# Questions for an interface: a small binder against a bacterial DUF5615 domain-containing protein

The target is a DUF5615 domain-containing protein from Bacteria.

Target sequence: MRILTNENIPTAAVEALRSAGHDVVAVGAVARGSSDKMVLQLAVQENRLLLTFDKDFGELAFGDLHATAGVILLRISARSPSAVADMVVRAIARRDDWGGHFSVIDDTQTRMTALPKRG

Starting binder, the parent for the first candidate: QSEKEELEDKLARLQPNYEALARRIKENGGDERDRQDLEVMRRFMRLIRELIREIEEEERKQQ

The structures and the changes in binding reported here are a computational model's predictions; nothing was measured.

## 1. Q36T

Gln36 sits on the binder's second helix, where it hydrogen-bonds to the target's Asp23 and packs against its Val25. What happens if a shorter polar residue, threonine, takes its place?

Result: the modelled interface improves, and Thr36 is carried forward. Yet the new side chain only grazes target residues Val25 and Arg48, and the bond to Asp23 is gone. Elsewhere, binder Arg33 gains a salt bridge with the target's Glu15. The local contacts don't explain the gain; perhaps a small side chain simply fits better here.

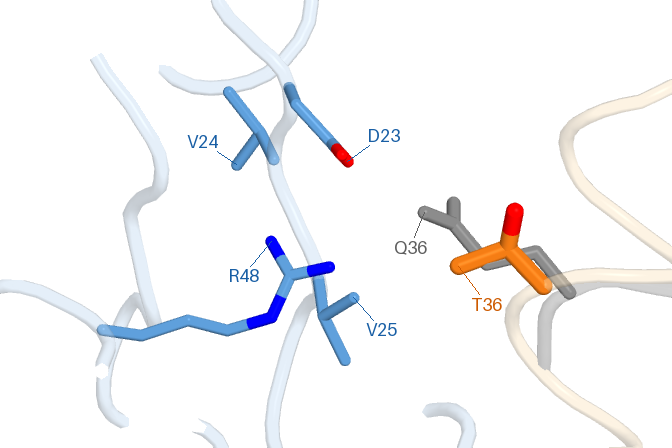
Q36T, with the old side chain in gray, the new one in orange and target residues Asp23, Val24, Val25 and Arg48 in blue. Throughout, dashed lines are the polar contacts of just the one model drawn; the description keeps to bonds found in a majority of the models.

## 2. F44H

Further along helix 2, the parent's Phe44 packs against target residues Ala31, Met38 and Leu42. Histidine is also aromatic, but smaller and more polar. Is a ring enough?

Result: the candidate ranks far lower, so Phe44 stays. The model can't place His44 reliably. A likely reason is that a polar ring is a poor match for the nonpolar side chains of Met38 and Leu42.

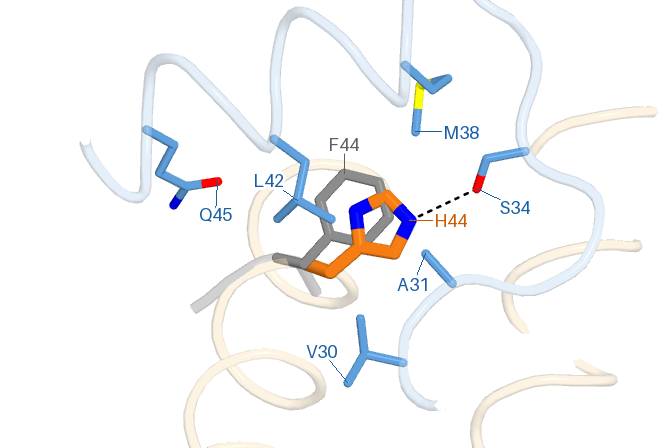
F44H beside target residues Val30, Ala31, Ser34, Met38, Leu42 and Gln45.

## 3. L14G

Leu14, on the binder's first helix, makes only light contact with the target's Val30 and Ala31. Does so marginal a residue matter if glycine removes its side chain?

Result: the swap is predicted to be damaging, and the parent keeps Leu14. Gly14 holds no lasting contact with the target, and binder Lys10 loses its hydrogen bonds to the backbone of target residues Ala31 and Arg32. Glycine makes helices more flexible, which may be what disturbs Lys10, one turn away.

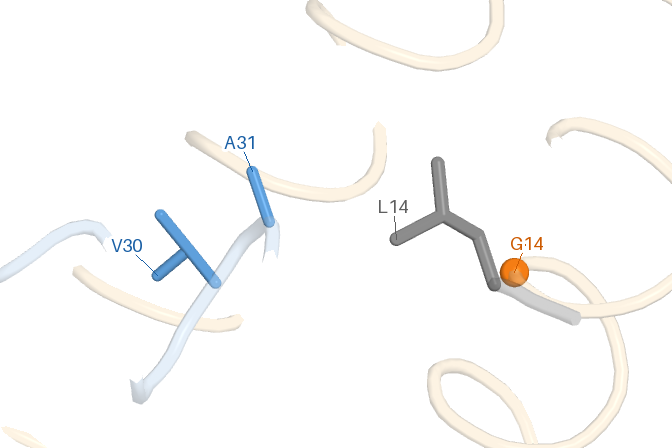
L14G beside target residues Val30 and Ala31.

## 4. M41A

Met41 on helix 2 packs against the target's Val30. Alanine is nonpolar too, and suits a helix, but is much shorter. Can it do the same job?

Result: the modelled interface deteriorates sharply, and Met41 remains. Ala41 just reaches Val30, and although binder Leu14 now packs on the target's Ala31, that doesn't make up for it. The probable cause is lost nonpolar bulk against Val30.

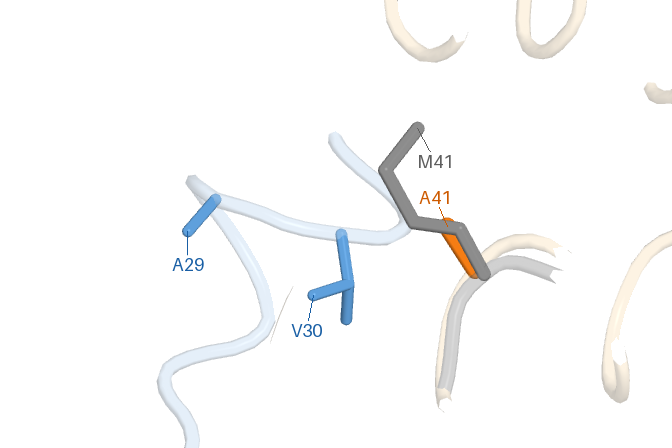
M41A beside target residues Ala29 and Val30.

## 5. T36D/F44N

Two swaps come together on helix 2. Thr36, lightly touching the target's Val25 and Arg48, becomes aspartate; Phe44, packed on the target's Ala31, Met38 and Leu42, becomes asparagine. Might a negative charge near Arg48 pay for a lost ring?

Result: the pair is predicted to be severely damaging, and neither swap is kept. Neither new side chain settles into a dependable position. Asp36 would also lie near the target's acidic Asp23, and Asn44 is small and polar where Phe44 was large and nonpolar, but the candidate can't tell us how to divide the blame.

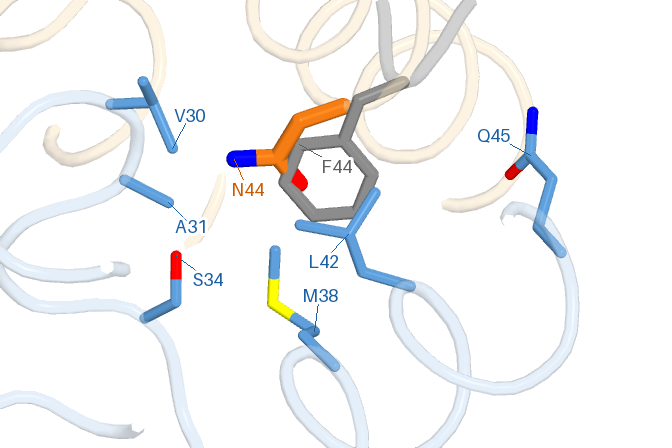
F44N beside target residues Val30, Ala31, Ser34, Met38, Leu42 and Gln45.

## 6. F44Y

Return to Phe44 and its packing on the target's Ala31, Met38 and Leu42. Tyrosine keeps the whole ring and adds a single hydroxyl. Is that polar group a burden or a benefit?

Result: the swap is predicted to be advantageous, and Tyr44 joins Thr36 in the parent. It keeps all three packing contacts and adds a hydrogen bond to the target's Ser34. Binder Lys10 loses its hydrogen bonds to Ala31, Arg32 and Ser34, while the backbone of binder Arg43 gains one to the target's Gln45. The likely advantage is a large ring that also offers a polar group to Ser34.

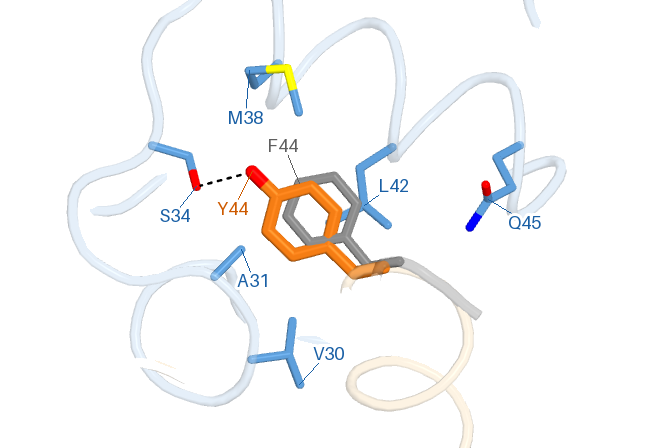
F44Y beside target residues Val30, Ala31, Ser34, Met38, Leu42 and Gln45.

## 7. V40I

Val40 on helix 2 packs against the target's Val25, Val30 and Glu46. Isoleucine has the same branched shape with one more carbon. Does more nonpolar surface help?

Result: the candidate ranks far lower, and Val40 stays. Ile40 packs on the same three residues; the one listed loss is the hydrogen bond from Arg43's backbone to the target's Gln45. These contacts hardly account for so large a drop, though the extra carbon may crowd a tight spot.

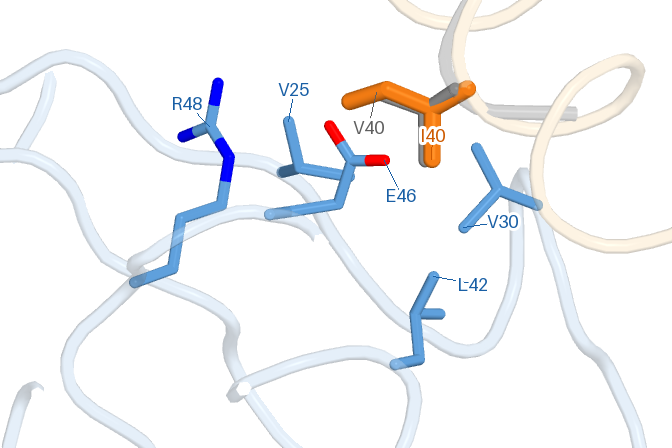
V40I beside target residues Val25, Val30, Leu42, Glu46 and Arg48.

## 8. L7F/L14V

Now helix 1 takes two swaps. Leu7, which packs on the target's Met38, becomes phenylalanine, and Leu14, in light contact with the target's Val30 and Ala31, becomes valine. Can the helix absorb one larger and one smaller nonpolar side chain?

Result: the modelled interface deteriorates badly, and both leucines remain. Neither replacement has a pose to trust. Changed size is a plausible cause, but whether at 7, at 14 or at both remains open.

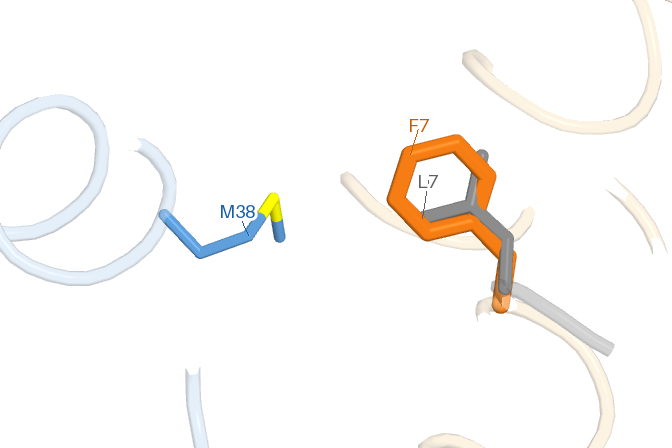
L7F beside target residue Met38.

## 9. R43K/L47I

On helix 2, Arg43 forms a salt bridge with the target's Glu46, and its backbone hydrogen-bonds to the target's Gln45. Leu47 packs on the target's Gln41 and Gln45. If lysine preserves the charge and isoleucine the greasiness, is anything lost?

Result: a great deal, by prediction; the pair is strongly damaging and is dropped. The model is unsure where either new side chain goes. Matching charge and polarity is evidently not sufficient here, though the two effects can't be separated.

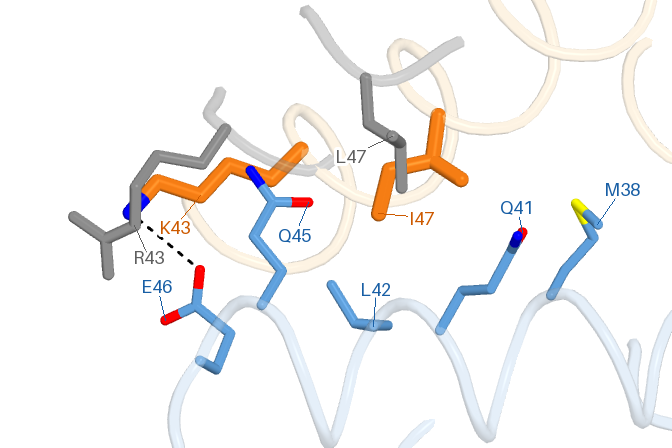
R43K/L47I beside target residues Met38, Gln41, Leu42, Gln45 and Glu46.

## 10. D37T/L47M

Asp37 on helix 2 packs against the target's Val30, and Leu47 against the target's Gln41 and Gln45. Threonine removes the charge from the first; methionine makes the second longer and more flexible. Would you expect more contact to mean a better rank?

Result: the candidate ranks far lower, and the parent is unchanged. Thr37 still packs on Val30, Met47 adds the target's Leu42 to its contacts, and binder Ile48 now packs on the target's Met38. The contacts grow while the prediction worsens, so they don't explain it.

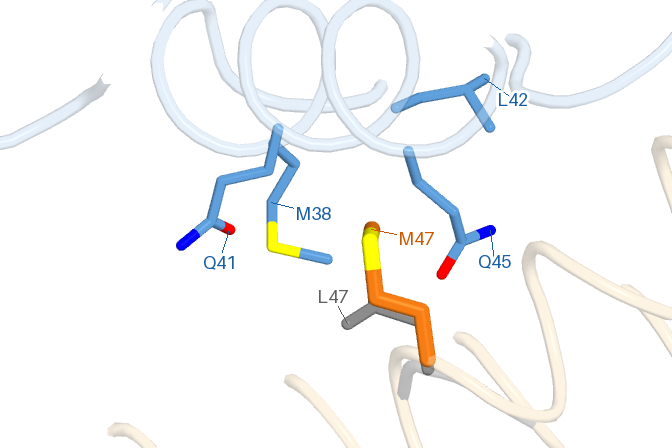
L47M beside target residues Met38, Gln41, Leu42 and Gln45.

## 11. L14P

Leu14 on helix 1 lightly touches the target's Val30 and Ala31. What does proline do in the middle of a helix?

Result: the swap is predicted to be damaging, and Leu14 stays. Pro14 keeps no steady contact with the target, and binder Lys10 no longer packs on the target's Ser34. There are gains: binder Glu3 forms a salt bridge with the target's Lys37, and binder Gln15 packs on Val30 and Ala31. Proline disrupts helices, which probably outweighs them.

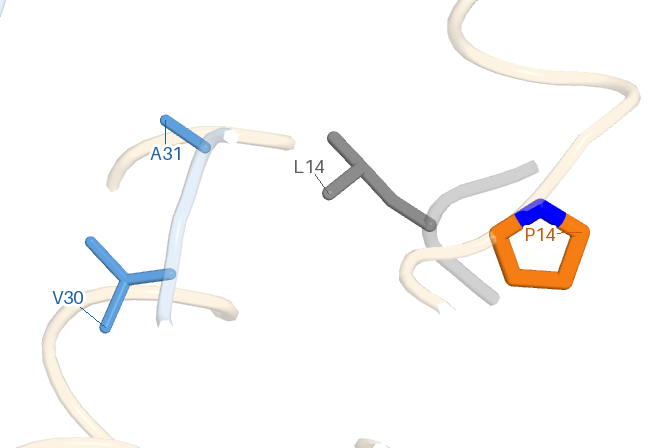
L14P beside target residues Val30 and Ala31.

## 12. T36L

Thr36 has slight contact with the target's Asp23, Val25 and Arg48. Would leucine make more of Val25?

Result: the modelled interface deteriorates sharply, and Thr36 stays. Leu36 finds no position the model trusts. A bulky nonpolar side chain is probably ill suited to a place beside charged Asp23 and Arg48.

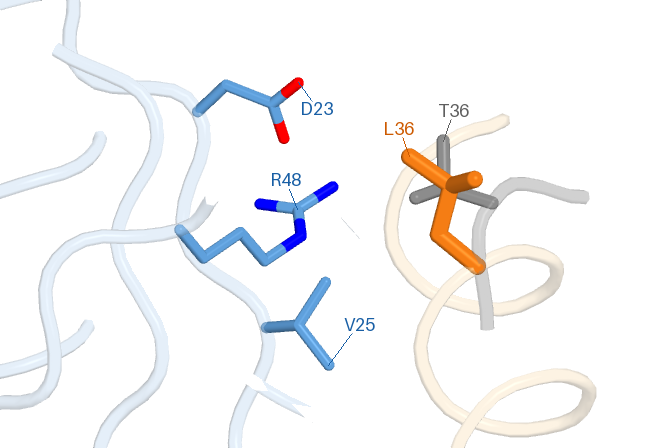
T36L beside target residues Asp23, Val25 and Arg48.

## 13. Y44V

Tyr44 packs on the target's Ala31, Met38 and Leu42 and hydrogen-bonds to its Ser34. Valine is nonpolar, but has neither ring nor hydroxyl. Is greasiness alone enough?

Result: the swap is predicted to be highly damaging, and Tyr44 remains. Val44 isn't placed with any certainty. It is likely too small to fill the room the ring occupied, and it can't hydrogen-bond to Ser34 through its side chain.

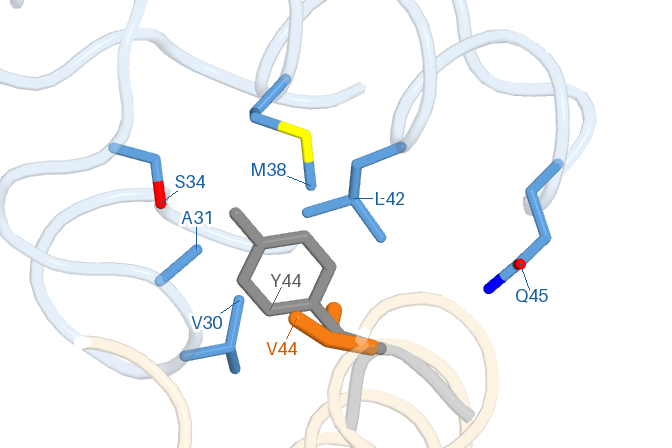
Y44V, laid onto the earlier design's pose, beside target residues Val30, Ala31, Ser34, Met38, Leu42 and Gln45.

## 14. R33K/L51I

Arg33 on helix 2 packs on the target's Arg18 despite their like charges. Leu51, near the helix's end, packs on the target's Met38. What if lysine replaces the first and isoleucine the second?

Result: the candidate ranks far lower, and both swaps are discarded. The poses of Lys33 and Ile51 are both doubtful. Lysine leaves a positive charge facing Arg18, so that conflict probably persists, but Ile51 may be equally to blame.

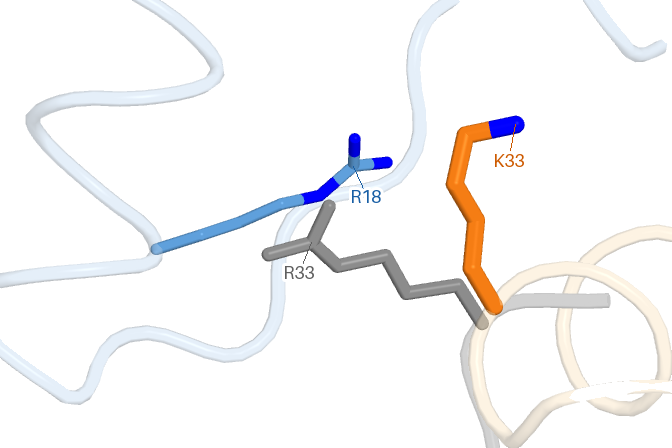
R33K beside target residue Arg18.

## 15. D37S/L51F

Asp37 packs on the target's Val30, and Leu51 on its Met38. Serine is small and uncharged; phenylalanine is larger and aromatic. Does either position welcome the change?

Result: together they are predicted to be very damaging, and the parent keeps Asp37 and Leu51. Neither new residue is confidently positioned. The larger ring may not fit at 51, but the pairing hides which swap does the harm.

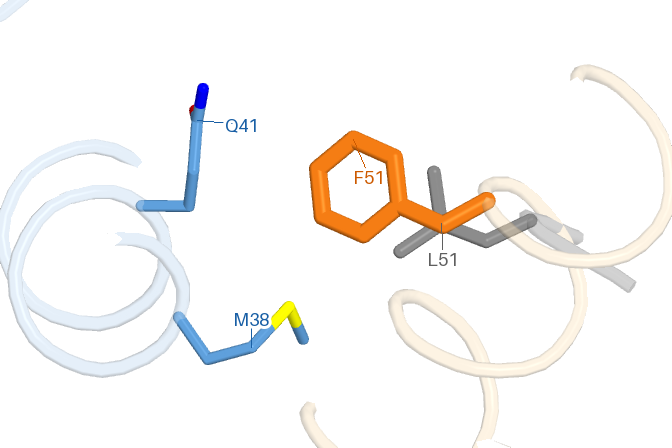
L51F beside target residues Met38 and Gln41.

## 16. K10M/R33Q

Lys10 on helix 1 hydrogen-bonds to the backbone of the target's Gly33 and packs on its Ser34. Arg33 on helix 2 packs on the target's Arg18, like charge against like. What if both positive charges go, replaced by methionine and glutamine?

Result: the modelled interface improves, and both swaps enter the parent. Met10 still packs on Ser34. Gln33 packs on Arg18, hydrogen-bonds to it, and forms another hydrogen bond to the backbone of the target's Val24. Binder Glu3 also gains a salt bridge with the target's Lys37. Relief of the repulsion at Arg18 is a reasonable explanation, though Met10's share is unknown.

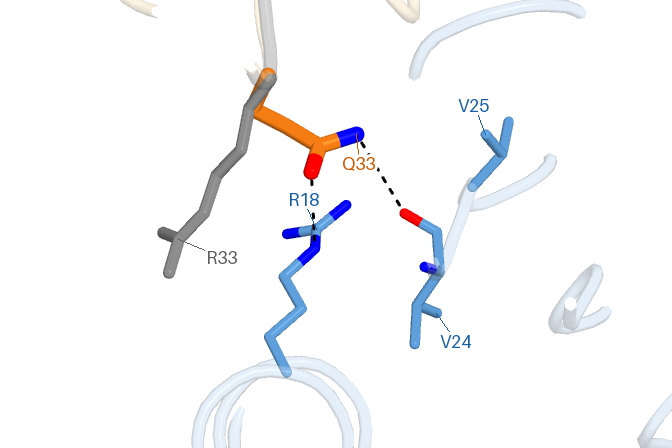
R33Q beside target residues Arg18, Val24 and Val25.

## 17. D37P

Asp37 packs on the target's Val30 from within helix 2. Can proline stand in that place?

Result: the candidate ranks far lower, and Asp37 stays. Pro37 scarcely meets Val30, and Gln33, one turn earlier, loses all its contacts with Arg18 and Val24. A disturbed helix would account for both.

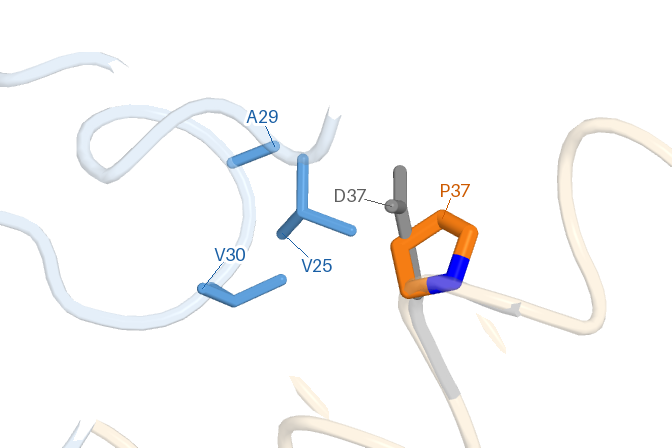
D37P beside target residues Val25, Ala29 and Val30.

## The best design

The overall best carries Q36T, F44Y, K10M and R33Q, and is predicted to bind far better than the starting design.

Best binder sequence: QSEKEELEDMLARLQPNYEALARRIKENGGDEQDRTDLEVMRRYMRLIRELIREIEEEERKQQ

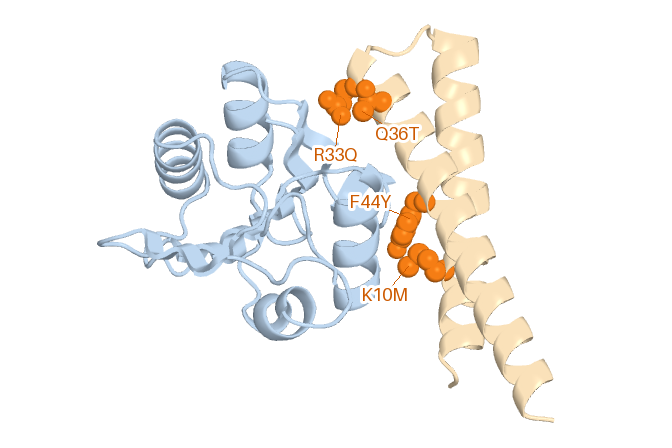
The whole complex, with the target in pale blue, the binder in pale orange and the side chains that differ from the start as orange spheres.

## What this target wants from a binder

The predictions favor a second helix that carries most of the interface. At its center, position 44 needs a large aromatic ring with a hydroxyl: tyrosine ranks above phenylalanine, while histidine and valine fail, as does asparagine in a pair. Around it, Met41 should stay long and nonpolar against the target's Val30, and Val40 should not grow even by one carbon.

Toward the target's Arg18, an uncharged polar residue at 33 looks better than a positive one, though both trials there included a second swap. Position 36 favors a small polar side chain; leucine fails, and aspartate fails alongside another change. At 43, arginine's salt bridge with the target's Glu46 seems worth keeping.

Helix 1 adds support through Glu3 with the target's Lys37, Leu7 with Met38, and Met10 with Ser34. Leu14 touches little, yet glycine and proline both do harm there.

What should a designer avoid? Above all, proline at 14 or 37, within the helices. Leucines 7, 47 and 51 and Asp37 are also best left alone, but more tentatively: apart from proline at 37, their replacements were tried only in pairs. And contact alone is a weak guide, since V40I keeps its packing and D37T/L47M gains some, yet both rank far lower.